Side-chain changes in a minibinder against an AraC-like DNA-binding protein

A single tryptophan lies near the C-terminus of the target, an AraC-like DNA-binding protein from Hyphomicrobiales, at one edge of a largely helical site. All structures and binding effects described here are computed, and however reasonable they look, none has been measured.

Target sequence: MIVSNANLLSLFLAGLTATVAARARAMPVPPEEGDRDDSTSERDRDVLERVDRLLADQKLFRDENLTLARLARRAGVPARQISGAINRLTGRNVSQYINDFRIAEACRLLRDTDMPVTSAMLESGFQTKSNFNREFRRVTAMSPATWRAENRPPPS

Starting binder, 68 residues: PPRTAEELLAAIDAALKAEGFSPERRKKIVKNARRRVKSGEEGSRTNIILTLRPYDPGLAERLRRALS

This is the structural model for those sequences.
Amino acid sequence: MIVSNANLLSLFLAGLTATVAARARAMPVPPEEGDRDDSTSERDRDVLERVDRLLADQKLFRDENLTLARLARRAGVPARQISGAINRLTGRNVSQYINDFRIAEACRLLRDTDMPVTSAMLESGFQTKSNFNREFRRVTAMSPATWRAENRPPPS
Amino acid sequence: PPRTAEELLAAIDAALKAEGFSPERRKKIVKNARRRVKSGEEGSRTNIILTLRPYDPGLAERLRRALS
């Protein structure tokens, strides 16, 4: 009996969702130190969600001159809370976190258009090829040219 | 949410397979995702979603919702 790929994913995701819901309902009252840690973790998640929204929805990552200070002003959150949330939740510094969004956009451009790699680099917010190539390999484990070759839709 | 990094990586591999990724591409993506795994579950989930966005942003969003 062969189950379709979509059915397997749906069953797997439904199981994960049900497990999370059951845990939330059964959660005991946390200890005092856990209470403070829970508030910090929730704050970090809220901060990161706000930062993600700014980076992705407004494409703020495309500004090659974006700074932590500008990001903090736009998010309405102190800069230390942003850098702290990113570091605690991802292990990244702010520059790497922004570059993760830039590389995802460059990948989209390389897949969806015929623009030169250098154009995709500039459109995504990078200024230099050395920084772009290093970050591209860090995120995707391959060069931009290889990534394009492996991810282009077939010609119609 | 998945309790271990290996459970999370297995879920990613299964989801990529369901989306039609070849075994060779899945191996590379999972290897890259494993390099980004951290000890904390939340950090690992965030890093993996960021890793998936270049390949399939719809899948990444579905997994974000399922793992939150």

At the outset, binder helix 2 makes polar contacts with target R138, V139, E150 and N151. Helix 3 runs from target T90 across Y97 and F101 to the tryptophan, W147, while binder R64 in helix 4 pairs with target D52. Mutations always refer to the binder, and each design is compared with the baseline, the best design up to that point.

(1) R3P is computed to be unfavorable. The arginine, in the N-terminal loop, has no stable contact with the target, and the proline variant cannot be placed reliably, so the contacts offer no explanation.

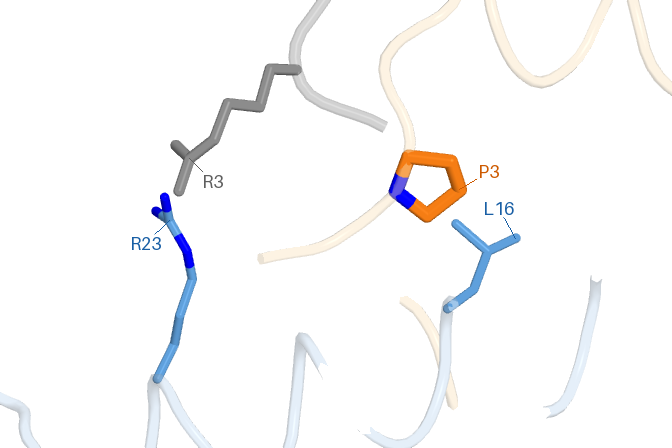
R3P overlaid on the earlier pose near target L16 and R23, with the old side chain gray, the new one orange and target residues blue. Each close-up shows one of several predicted models, with close polar atoms joined by dashes; only those that persist from model to model count as bonds in the text.

(2) K17R with A18F gives a predicted loss. Neither helix 1 position holds a steady contact beforehand, and the new binding mode is uncertain, which leaves the cause open.

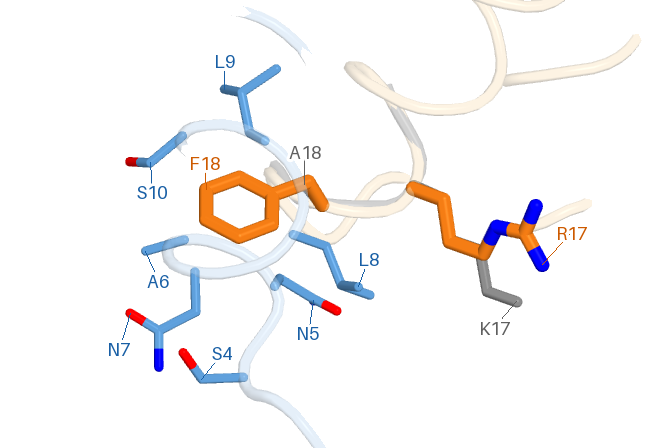
K17R and A18F overlaid on the earlier pose, beside target S4 through S10.

(3) P54L is predicted to boost binding greatly. The helix 3 proline rests against target A104, C107 and W147; leucine instead meets A104 and V139, and its backbone hydrogen-bonds to R111. The larger, more flexible nonpolar side chain probably fits this hydrophobic patch better. As the binder shifts, its R35 reaches target A141 and the V139 backbone, although its R36 and R53 lose contacts with target R138 and F101, respectively. This design becomes the baseline.

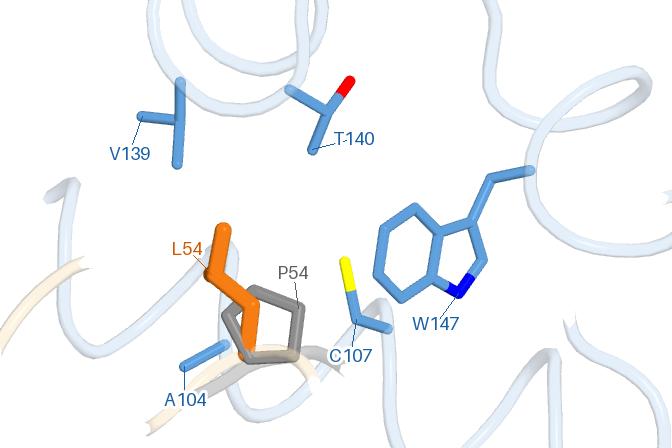
P54L among target A104, C107, V139, T140 and W147.

(4) With R25K and G43K, predicted affinity rises. In helix 2, K25 forms a hydrogen bond to target N151, which the arginine by now only grazes. In helix 3, K43 lies along target R88, T90 and G91, where glycine merely brushed L89. The pose adjusts, and binder T46 bonds to the target L89 backbone. Lysine's long aliphatic stem may cover surface that glycine leaves bare, but the two mutations cannot be credited separately. Both are carried forward.

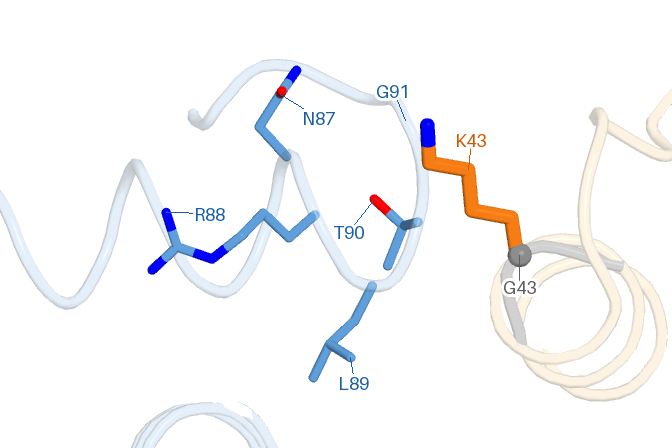
G43K beside target N87 through G91, with the old binder overlaid on the new pose.

(5) P1F is expected to make a much weaker binder. The terminal proline has no lasting contact, whereas phenylalanine settles on target T19 and V20 and the binder moves. The added hydrophobic contact may come at the expense of the fit elsewhere.

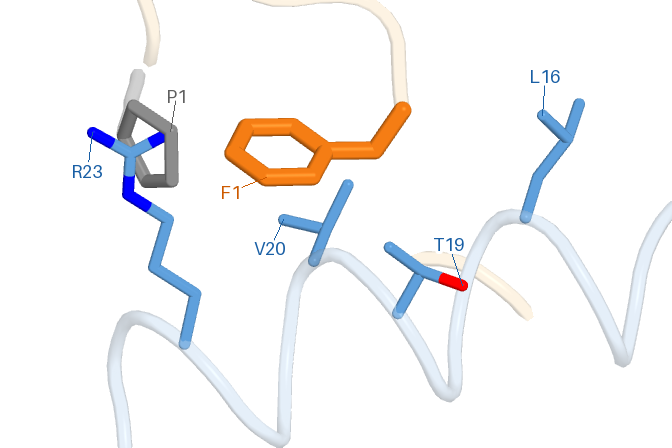
P1F near target L16, T19, V20 and R23, with the old binder overlaid on the new pose.

(6) Under R62K, predicted affinity falls. Neither side chain engages the target consistently from this helix 4 position, and the charge is conserved. The pose changes, but no particular contact accounts for the loss.

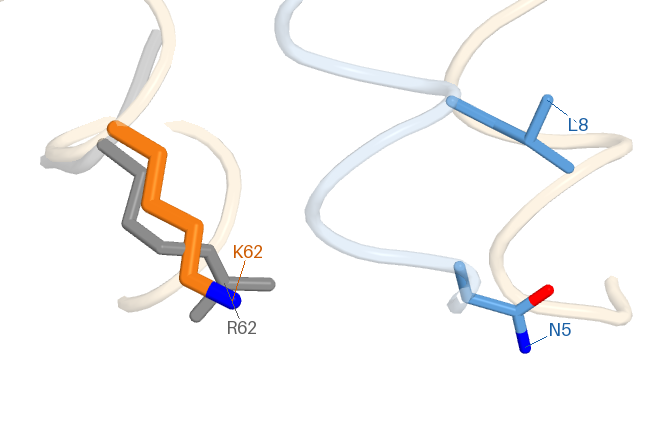
R62K near target N5 and L8.

(7) N32D with K43G brings a large predicted loss. In helix 2, N32 bonds to the target V139 backbone and leans on T140; aspartate hardly reaches V139, perhaps because it lacks the amide that can donate to a carbonyl. Glycine at 43 gives up the packing along target R88, T90 and G91, and binder R36 and K38 also lose contacts. Either mutation could be responsible.

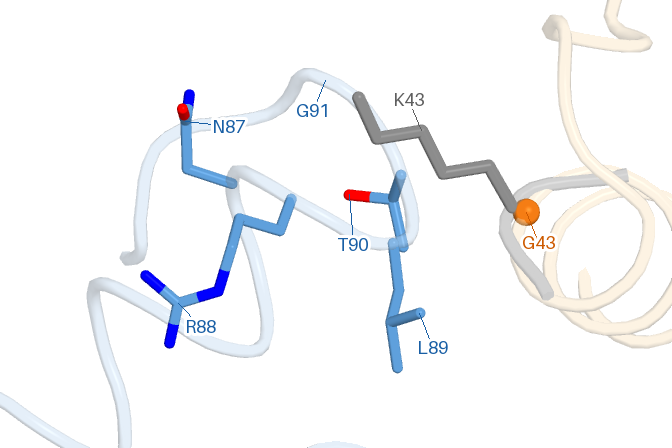
K43G beside target N87 through G91.

(8) R3N and R35E together are computed to be strongly unfavorable. Position 3 stays out of contact. R35, in helix 2, hydrogen-bonds to the backbone of target R138 and V139 and covers A141, while glutamate only skims A141. Binder K25 and N32 lose their hydrogen bonds too. A carboxylate cannot donate to backbone carbonyls, making R35E the likelier cause.

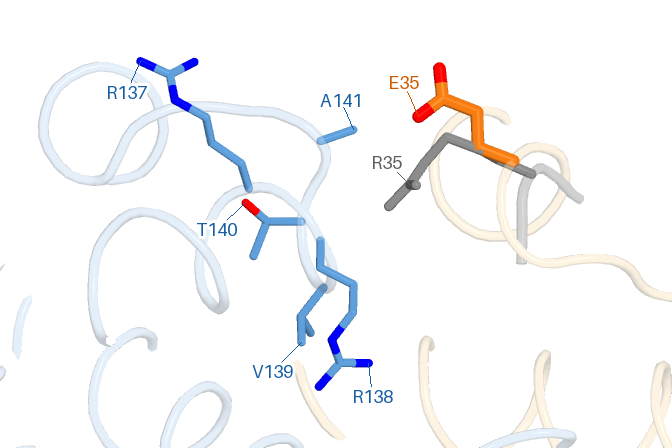
R35E next to target R137 through A141.

(9) E41P is predicted to diminish binding. Neither residue makes a steady contact, yet the pose moves. Proline may alter the beginning of helix 3, though the contacts cannot confirm this.

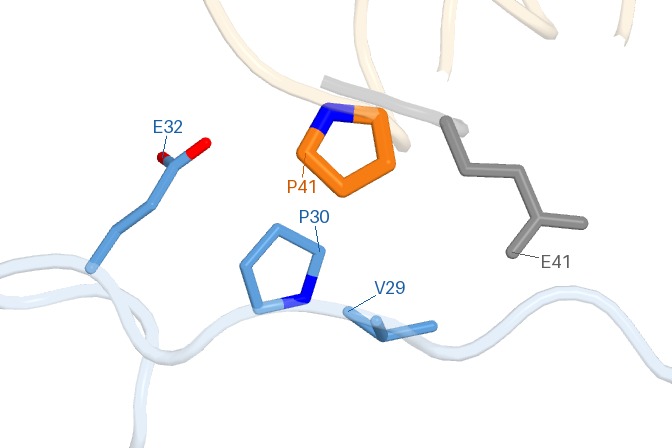
E41P near target V29, P30 and E32.

(10) Combining R3P and R62K yields a predicted loss, as each did alone. P3 now touches target L16, while K62 remains unengaged. That small nonpolar contact apparently does not offset whatever the pair costs.

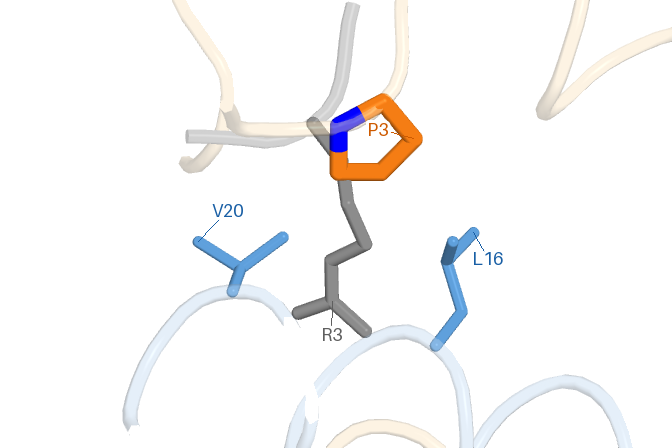
R3P near target L16 and V20.

(11) Predicted affinity falls sharply with K38H and Y55I. In the baseline, loop residue K38 sits on target G91, close to the like-charged R92, and Y55 in helix 3 lies against target W147. The variant has no dependable pose. Losing an aromatic partner for the tryptophan is one plausible cause, but K38H may also contribute.

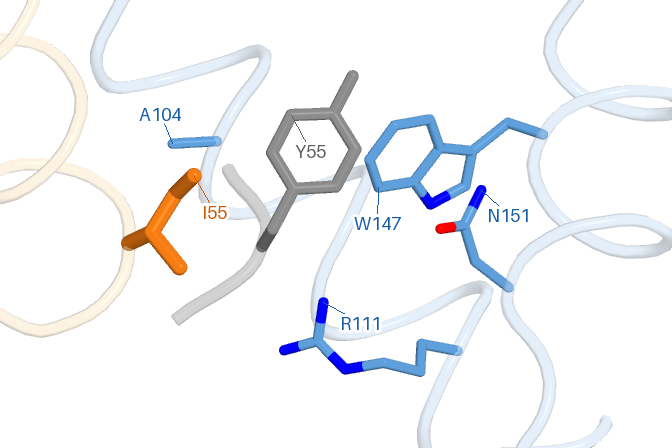
Y55I overlaid on the earlier pose, among target A104, R111, W147 and N151.

(12) The design with K43Q and R53W is expected to be a far weaker binder. Q43 keeps target T90 and bonds to the N87 and R88 backbone, but leaves G91. In helix 3, R53 lies on target F101, whereas tryptophan turns to L8, L9 and F12. The binder shifts, and its K38 and E42 lose packing against target G91 and L89. The bulky ring may pull helix 3 out of position, although its effect is not isolated.

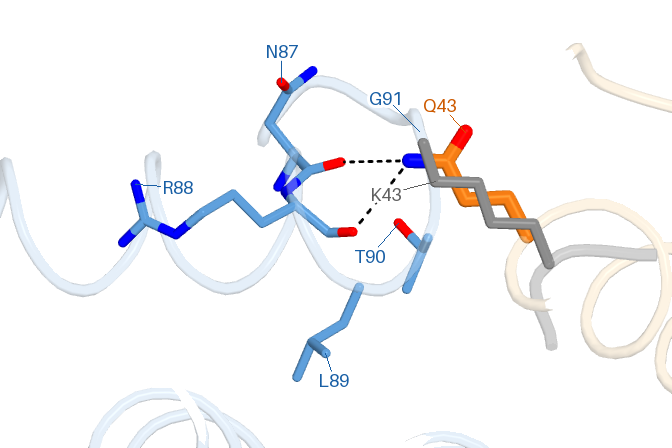
K43Q beside target N87 through G91, with the old binder overlaid on the new pose.

(13) R3P with K43R is computed to be unfavorable. P3 again meets target L16. R43 spans target R88 through G91 and adds backbone hydrogen bonds to N87 and R88, but binder T46 loses its bond to target L89, and binder N32 slips off target T140. Since R3P alone was already a predicted loss, arginine cannot be judged separately.

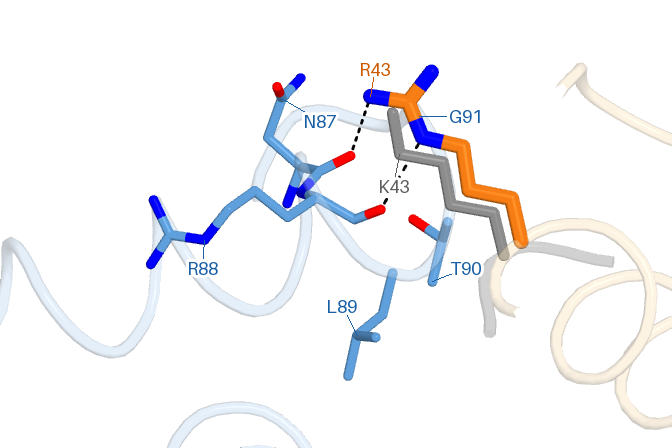
K43R beside target N87 through G91.

(14) N32H and G58E are predicted to diminish binding substantially. Histidine preserves the asparagine's contacts with target V139 and T140, and position 58 in helix 4 has none before or after. However, the pose changes and binder R35 loses both backbone hydrogen bonds. The ring might crowd that region, or replacing glycine might strain the binder's fold.

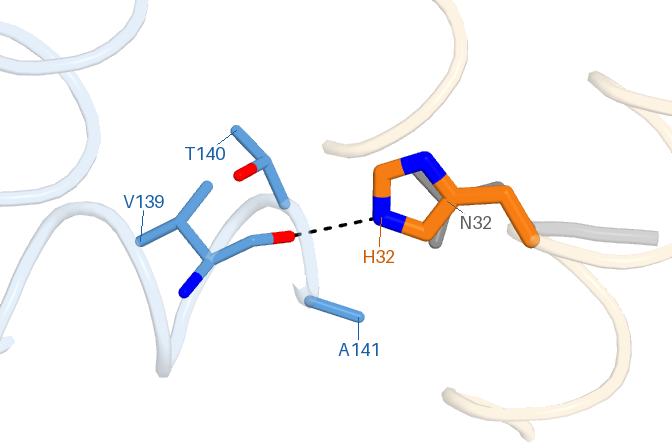
N32H against target V139, T140 and A141.

(15) R64K leaves predicted affinity essentially unchanged. In this baseline the helix 4 arginine has no stable partner, while lysine forms salt bridges with target E49 and D52 in a shifted pose. Exposed ion pairs often return little more than they cost in desolvation, which may apply here. The baseline stays as it is.

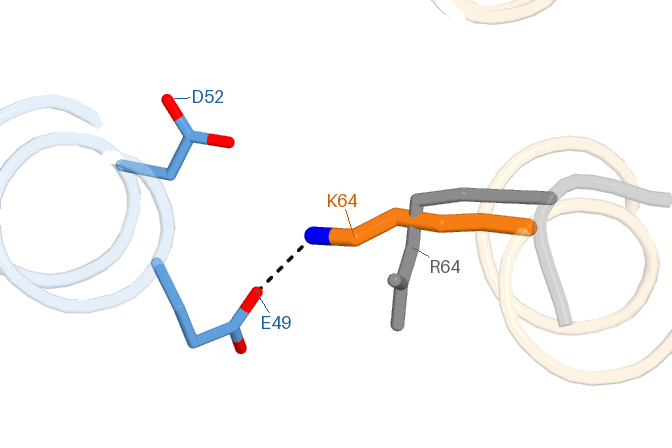
R64K facing target E49 and D52.

(16) A large predicted loss follows R35L with A66S. Leucine cannot make the arginine's side-chain hydrogen bonds and falls out of contact, while serine in helix 4 drops a marginal contact with target F12. Binder R36 takes over bonding to target R138 and V139, but loses its salt bridge with D100, and binder N32 comes away from target V139 and T140. The substitute bonds seem insufficient.

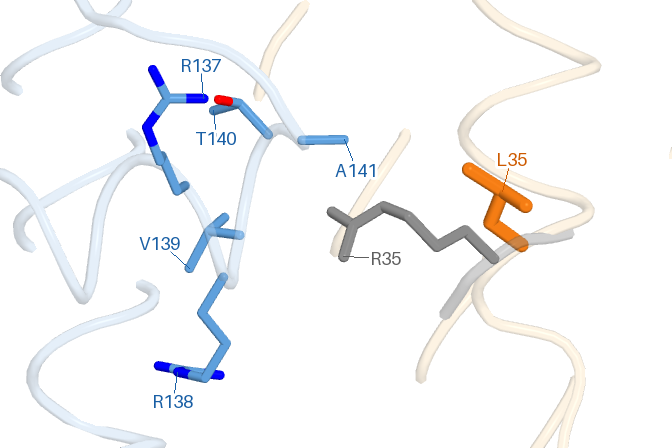
R35L next to target R137 through A141.

(17) A11I is computed to be roughly neutral. The helix 1 alanine only grazes target L16, and isoleucine finds no steady contact as the pose shifts, so the extra bulk appears to go unused. It is not retained.

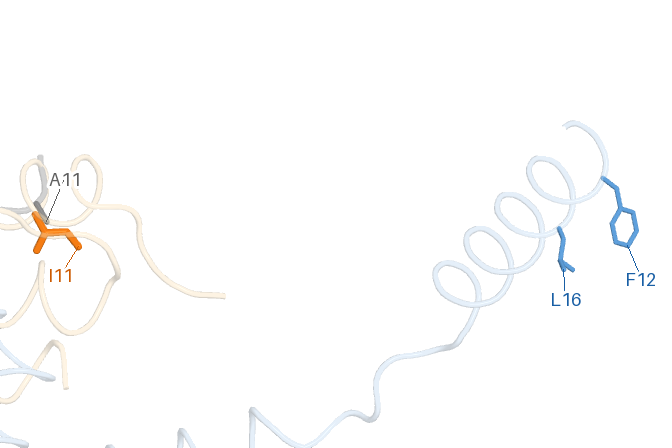
A11I near target F12 and L16.

(18) T46N with R64K produces a predicted gain. In helix 3, N46 keeps the threonine's hydrogen bond to the target L89 backbone but no longer packs on T90, and K64 again bridges target E49 and D52. Because R64K alone changed little, the gain probably comes from T46N or from the combination; the amide may reach the backbone with better geometry. Both mutations enter the baseline.

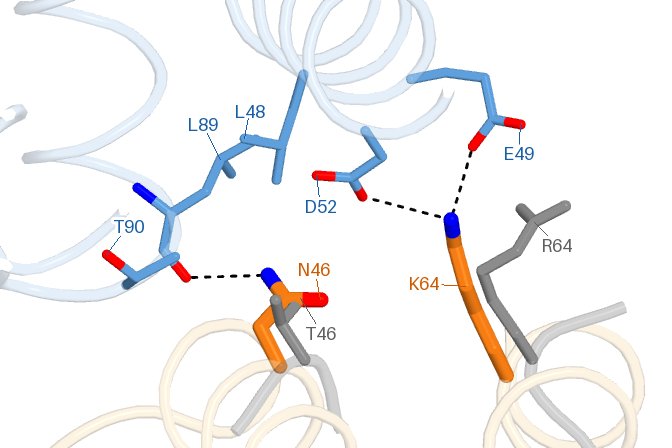
T46N and R64K with target E49, D52, L89 and T90.

(19) P2L with R35H is expected to give a much weaker binder. Position 2 is out of contact either way. Histidine, shorter than arginine, retains none of its contacts with target R138, V139 and A141, and binder K43 also leaves target G91. New packing elsewhere, including binder E19 on target L9, does not appear to compensate.

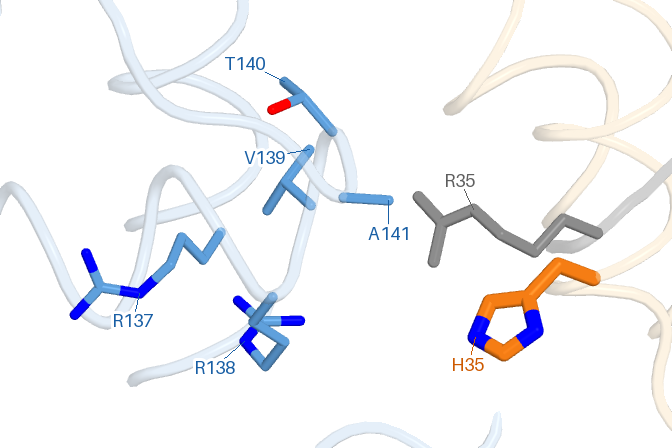
R35H next to target R137 through A141.

The best design overall is design 18, which carries R25K, G43K, T46N, P54L and R64K. Its interface is modelled with confidence, and it is expected to be a much stronger binder than the starting sequence.

Final binder: PPRTAEELLAAIDAALKAEGFSPEKRKKIVKNARRRVKSGEEKSRNNIILTLRLYDPGLAERLKRALS

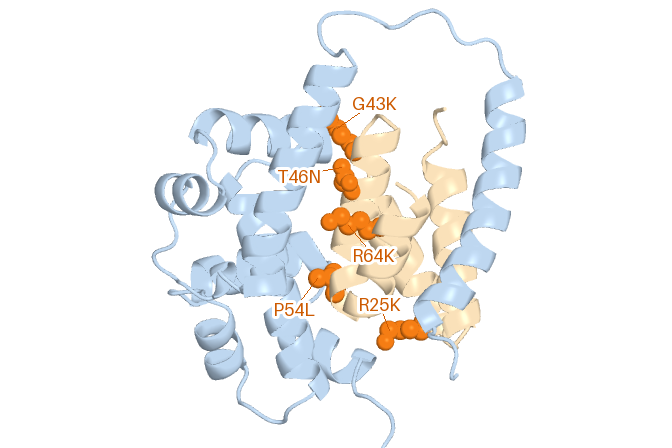
The final complex, with the target pale blue, the binder pale orange and the side chains that differ from the start as orange spheres.

Against this target, the predictions most clearly favor leucine at binder position 54, filling the nonpolar patch of target I103, A104 and V139. Around it, the best design keeps binder L50 on target Y97, R53 on F101 and the aromatic Y55 on W147. They also favor hydrogen-bond donors directed at the target backbone: asparagine at binder 32 and the long arginine at 35 for R138 and V139, and asparagine at 46 for L89. Lysines at binder 43, along target R88 through G91, and at 25, toward target N151, are favored as a pair, while lysine at 64 suits target E49 and D52 but adds little by itself.

The changes to avoid are chiefly those that displace R35: glutamate, leucine and histidine each accompany a large predicted loss, though always alongside another mutation. The same caveat applies to replacing N32, R53 or Y55. The predictions also disfavor phenylalanine at 1, proline at 3 or 41, and lysine at 62, so neither a new contact nor the absence of an old one makes a mutation safe.